Biochemist: The starting design is a 72-residue minibinder against a thioredoxin domain-containing protein from Clonostachys.

The target sequence is: MPVRNITSEDAFDNLLVENRVAVIEFYSSTSGSCRAIASVFAHCSDWEKFHAVSFFRVDAGELPQLSEHRGVTAMPTFQLYVGGDKVDEIKGSNQTALVGLIEAVL

The binder starts as: MEAIKKLTPEQREWFKISFETMYEEEASDEEQLDFARENVVDTLVPNDEEAAEELDEYLRENLEEFIREILA

Structure prediction before any mutation:
């Protein structure tokens, strides 16, 4: 399942309603480490093990108010939502922690 | 390289993906080092600040060899 780009606050609110389990990457297009871990994130989105998880990205530069409201203080930040509630979060580009974050919800 | 041997096969596959991306996008040496330090150190020695500093210095001195081994 391709990672879906979220480009508005309304789309963000809809994803929380429409998806039981969602993991969201808040990223900066100017960071090499954000780009590197984005490849891992995309690979996770195609992994059969994670078929129940919906994957989304938010460009924090395009949606700075949404990012601030959701507590994003570092790039990248990954947030896990279950039933519309944030249940976990990782700040930084640690790919092992990212995979572990997603595995914990299964 | 001892650090690589401590990675699980799954962890190594994830590092292979991310370092291949940085190679293809011609990431600077500093960007590659910062990524390696954040990822390898936190993966192998998450709660030992002294060991983390030693591994950090190893990566700083041997990053190119580490990356070649990951990508092999």
């Amino acid at each position: 399942m391709p990672v879906r780009n979220i480009t508005s606050e309304d789309a963000f609110d809809n994803l929380l309603v429409e998806n039981r389990v969602a993991v969201i990457e808040f990223y900066s297009s100017t960071s090499g480490s954000c780009r590197a871990i984005a490849s891992v994130f995309a690979h996770c989105s195609d992994w059969e093990k994670f078929h129940a998880v919906s994957f989304f990205r938010v460009d924090a530069g395009e949606l700075p108010q949404l990012s601030e409201h959701r507590g994003v203080t570092a790039m990248p930040t990954f947030q896990l939502y279950v039933g519309g509630d944030k249940v976990d979060e990782i700040k930084g580009s640690n790919q092992t922690a990212l995979v572990g974050l997603i595995e914990a919800v299964l | 390289m001892e650090a690589i041997k401590k990675l699980t096969p799954e962890q190594r596959e994830w590092f292979k993906i991310s370092f291949e991306t940085m190679y293809e996008e011609e990431a600077s040496d500093e960007e590659q080092l910062d990524f390696a330090r954040e990822n390898v150190v936190d993966t192998l020695v998450p709660n030992d600040e002294e060991a983390a500093e030693e591994l950090d210095e190893y990566l700083r001195e041997n990053l190119e060899e580490f990356i070649r081994e990951i990508l092999a």

How does it sit?

Structural biologist: Binder helix 2 lies along the target's helical stretch from R35 to C44, with binder W14 also reaching target W47, Q95 and V99. Binder helix 3 meets the target loop at S93 and N94, along with neighbouring Q95 and T96. All structures and outcomes here are model predictions, untested by experiment.

Biochemist: How does I17K compare with the starting design in affinity?

Structural biologist: It is predicted to fall short. Binder I17, in helix 2, rests against target S39, V40 and H43, while the lysine mutant has no reliable placement. That patch probably prefers a nonpolar side chain to a flexible, charged one.

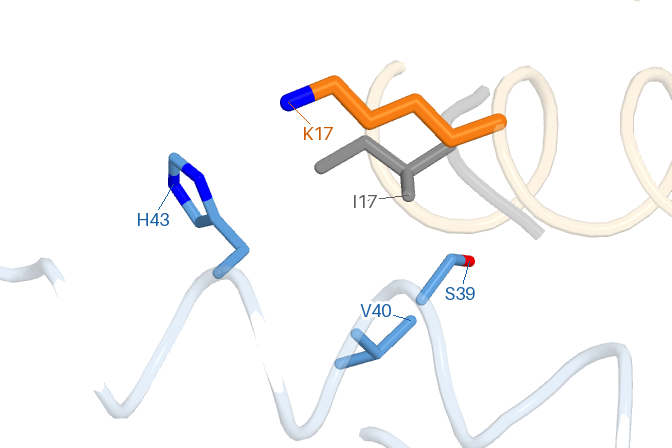
I17K is shown with the old side chain in gray, the new one in orange, and target S39, V40 and H43 in blue. Only one of the repeated predictions is pictured each time, with dashes for its possible hydrogen bonds; the text counts only contacts that most of the models share.

Biochemist: Is N39H a help, a hindrance, or neither?

Structural biologist: A predicted hindrance. From helix 3, binder N39 hydrogen-bonds to the backbone of target S93 and Q95 and contacts N94. With histidine, the binding arrangement is uncertain. A ring may be unable to reproduce the small amide's geometry.

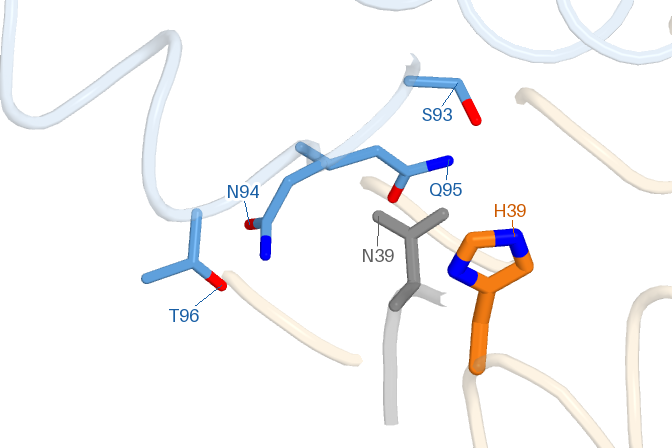
N39H is shown with target S93, N94, Q95 and T96.

Biochemist: Would I17R/S18Q make binding worse or better?

Structural biologist: Worse, in the model. Besides replacing I17, this removes its helix 2 neighbour S18, which touches target A36 and hydrogen-bonds to Q95. No dependable pose emerges. Longer side chains may crowd the interface, but I cannot separate the two changes.

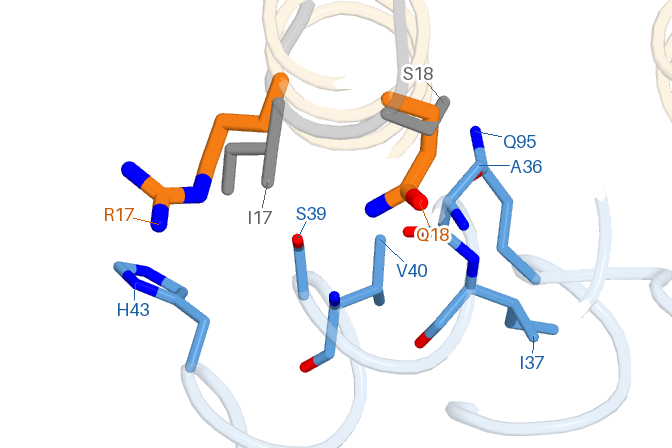
I17R/S18Q is laid onto the earlier design's pose, beside target A36, I37, S39, V40, H43 and Q95.

Biochemist: Does E38W tend to improve or spoil binding?

Structural biologist: It is expected to spoil it. Binder E38, in helix 3, lies against target S93 and hydrogen-bonds to its side chain and backbone. The mutant cannot be placed with confidence, plausibly because a bulky indole cannot accept hydrogen bonds as a carboxylate does.

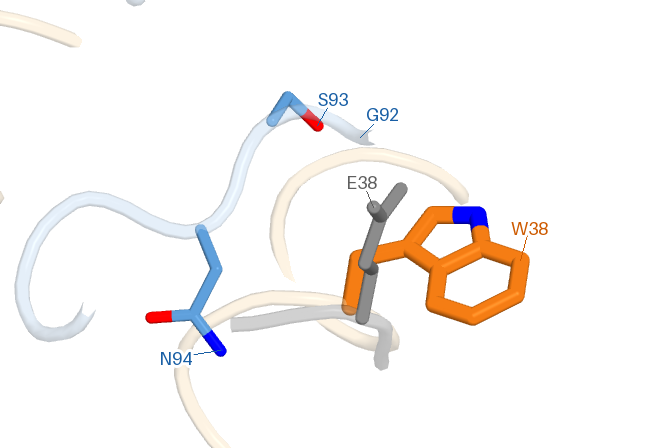
E38W is shown with target G92, S93 and N94.

Biochemist: How does F15E compare with the current lead?

Structural biologist: Its predicted affinity matches closely, so the starting design stays. Binder F15, in helix 2, leans on target Q95, which glutamate only grazes. Binder S18 gains a hydrogen bond to the backbone of target A36. The ring seems dispensable.

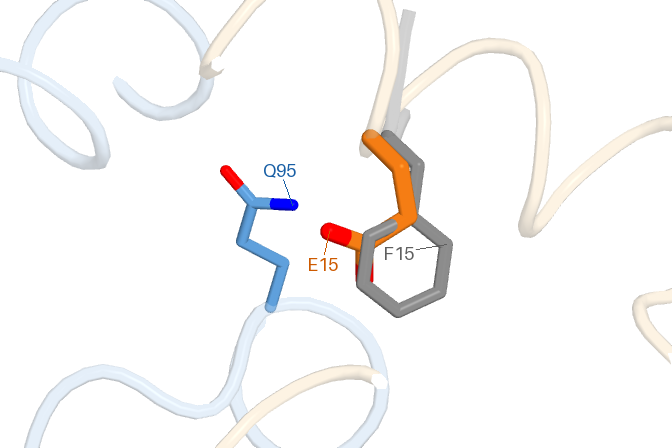
F15E is shown with target Q95.

Biochemist: What is your verdict on F35W?

Structural biologist: A hindrance to modelled binding. Binder F35, in helix 3, nestles among target S33, A36, S93 and Q95. Tryptophan leaves the pose unresolved, suggesting that its larger ring system fits this space poorly.

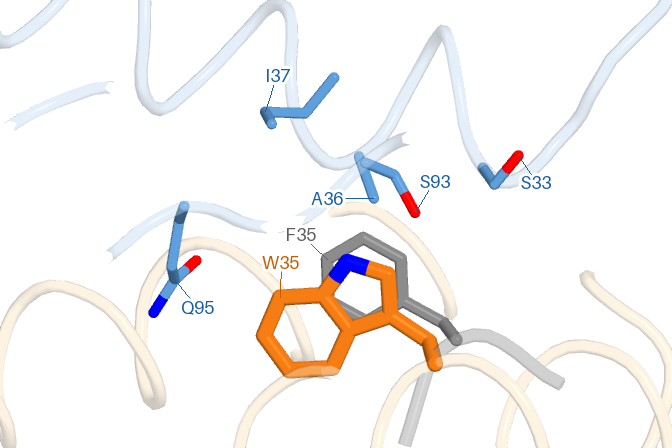
F35W is shown with target S33, A36, I37, S93 and Q95.

Biochemist: Would Q11E make binding worse or better?

Structural biologist: Neither, by prediction. Glutamine and glutamate both just brush target T96 from helix 2, so the added charge probably has little to act on. The change is not kept.

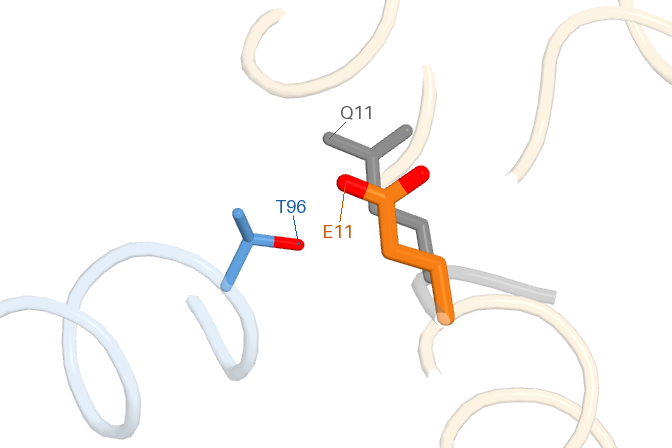
Q11E is shown with target T96.

Biochemist: Does W14L improve or spoil binding?

Structural biologist: It improves predicted binding and becomes the current lead. In helix 2, binder W14 contacts target V40, H43, C44, W47, Q95 and V99, with a backbone hydrogen bond to Q95. Leucine keeps only V40 and W47, and binder F35 also loses target Q95. However, binder E10 gains a salt bridge to target K49, while binder E13 and D42 gain hydrogen bonds to target H43 and N94, respectively. The smaller hydrophobe may let the surrounding residues settle more favorably.

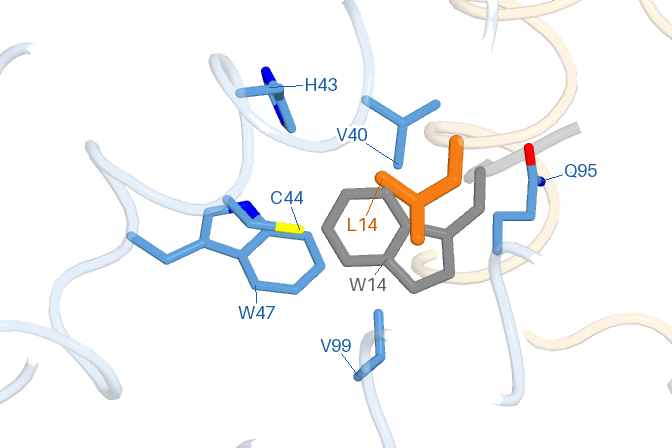
W14L is shown with target V40, H43, C44, W47, Q95 and V99.

Biochemist: How does adding F15L compare with that lead?

Structural biologist: It outperforms it in predicted affinity and is carried forward. The ring's packing against target Q95 gives way to a hydrogen bond from the binder backbone. Binder L14 also gains packing and a backbone hydrogen bond with Q95, and binder Q11 bonds to target T96. Binder T21 loses packing against target A36 and S39, and the D42 bond disappears. Leucine perhaps gives Q95 better access to the backbone of helix 2.

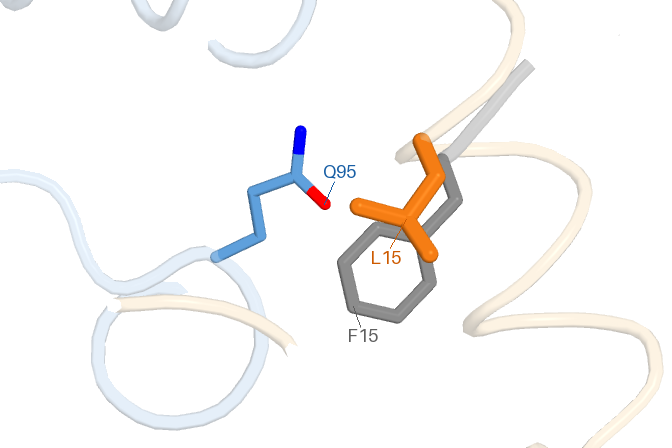
F15L is shown with target Q95.

Biochemist: Is E65D a help, a hindrance, or neither?

Structural biologist: Neither, really, in the prediction, so the lead is unchanged. Binder position 65 is in helix 4, where neither acid makes lasting contact with the target.

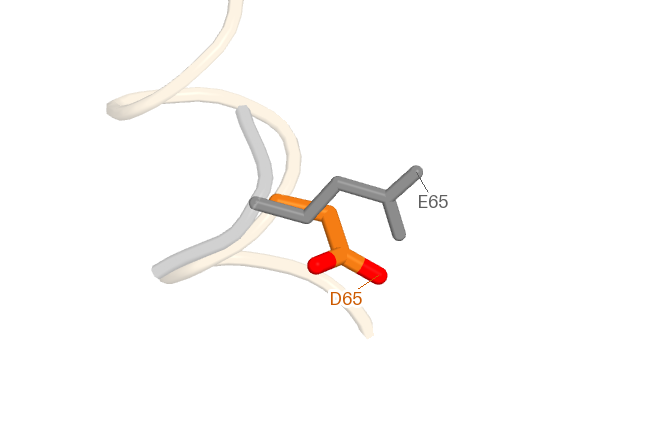
E65D is shown with no target residue close enough to draw.

Biochemist: Would T43V make binding worse or better?

Structural biologist: Better, as computed, and it joins the lead. At this stage binder T43, in helix 3, hydrogen-bonds to target N94 and rests on T96, whereas valine only skims both. It swaps a hydroxyl for a methyl at similar size, but the contacts do not explain the gain.

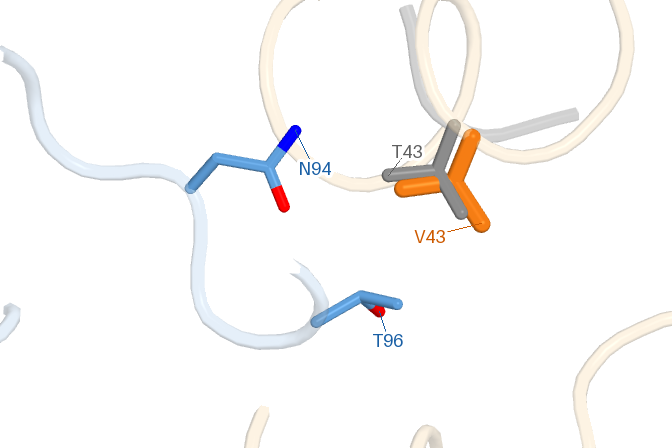
T43V is shown with target N94 and T96.

Biochemist: Does M22I tend to improve or spoil binding?

Structural biologist: It is predicted to spoil it. Either residue contacts target A36 from helix 2. Binder T21 gains packing against target R35 and A36, as does binder F35 against target S33. But binder L14 and L15 lose their backbone hydrogen bonds to target Q95, and binder S18 loses its bond to the A36 backbone. Branched isoleucine may shift the helix where flexible methionine adapts.

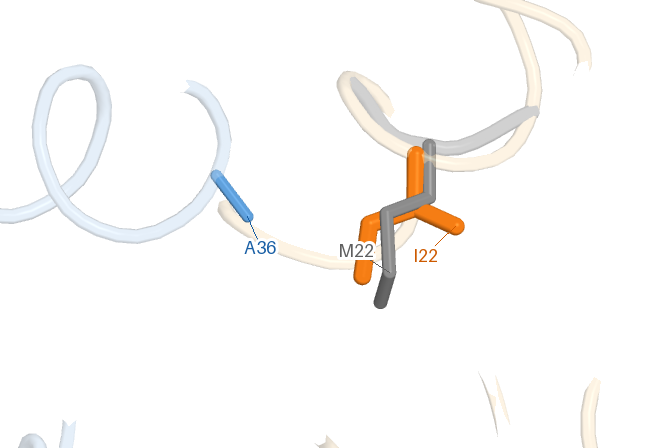
M22I is shown with target A36.

Biochemist: How does L15P/E38T compare with the current lead?

Structural biologist: It falls far short in predicted affinity. Binder position 15 loses its backbone hydrogen bond and scarcely reaches target Q95. Binder E38 packs and hydrogen-bonds with target S93 and N94, while threonine retains only packing against N94. Binder E10 also parts from target W47, K49 and E103. Proline may distort helix 2 and threonine may be too short, but this mutant isolates neither effect.

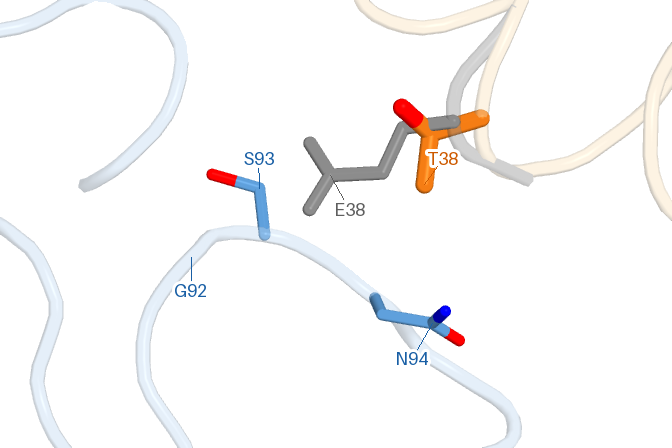
E38T is shown with target G92, S93 and N94.

Biochemist: What is your verdict on E10W/E25D?

Structural biologist: A predicted help, and both helix 2 changes are kept. Binder E10 touches target W47 and forms a salt bridge with K49, but sits near the like-charged E103. Tryptophan trades those charge interactions for packing across target W47, T96 and V99. Binder D25 keeps the salt bridge to target R35 without glutamate's packing. Binder L14 also gains target C44, and binder T21 gains target R35 and A36. More nonpolar contact and less repulsion could explain it, though neither change can be credited alone.

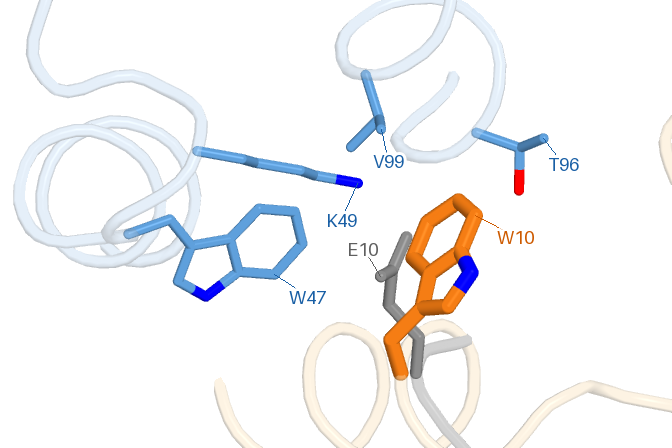
E10W is shown with target W47, K49, T96 and V99.

Biochemist: Would A27D make binding worse or better?

Structural biologist: Far worse, in the model. Binder A27 sits in a loop with no persistent target contact, yet the mutant has no trustworthy pose. Contacts do not account for this; aspartate might disturb the connection between helices 2 and 3.

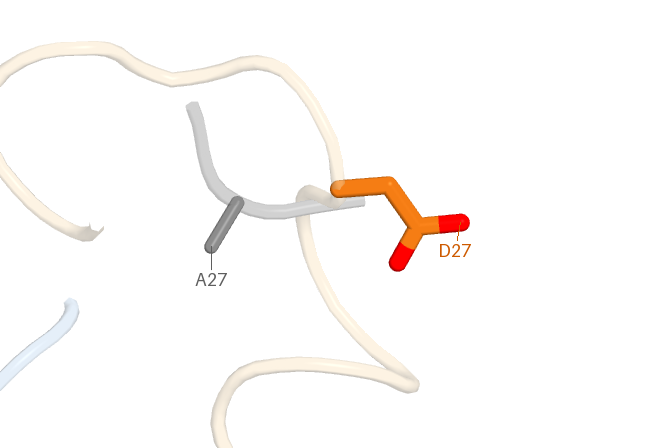
A27D is laid onto the earlier design's pose, with no target residue close enough to draw.

Biochemist: Does F35Q improve or spoil binding?

Structural biologist: It is expected to spoil it badly. In the current lead, binder F35 lies against target A36, S93 and Q95, and with glutamine the placement becomes uncertain. Taken with F35W, this suggests that the site needs both nonpolar character and a particular size.

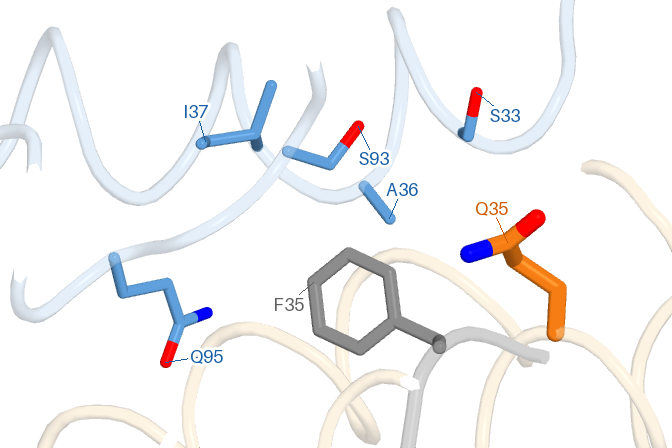
F35Q is laid onto the earlier design's pose, beside target S33, A36, I37, S93 and Q95.

Biochemist: Which design is best overall?

Structural biologist: The one carrying E10W/W14L/F15L/E25D/T43V. Its predicted binding is far better than the starting design's, and its interface is modelled with confidence.

Its sequence is: MEAIKKLTPWQRELLKISFETMYEDEASDEEQLDFARENVVDVLVPNDEEAAEELDEYLRENLEEFIREILA

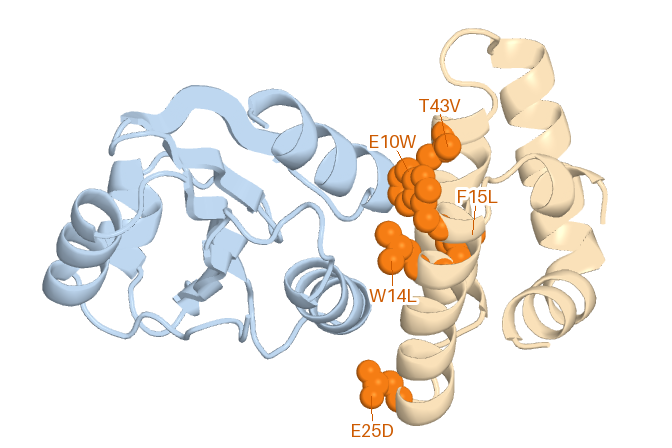
The whole final complex shows the target in pale blue and the binder in pale orange, with side chains that differ from the start as orange spheres.

Biochemist: What does this target want from a binder?

Structural biologist: The predictions favor a largely nonpolar face on helix 2. Binder L14 and I17 cover the area around target V40 and H43, binder M22 meets target A36, and binder W10 spans target W47, T96 and V99. W10 is supported only together with binder D25, which pairs with target R35. Leucine is favored over the original aromatics at binder positions 14 and 15, whose backbone joins binder S18 in hydrogen-bonding to target Q95.

On helix 3, they favor phenylalanine at 35, valine over threonine at 43, and the polar E38 and N39 to bond with the target backbone from S93 to Q95.

They argue against long positive side chains at binder position 17, isoleucine at 22, tryptophan or glutamine at 35, and the rings tried at 38 and 39. They also disfavor proline at 15 combined with threonine at 38, and aspartate at 27, even though that loop position lies outside the interface.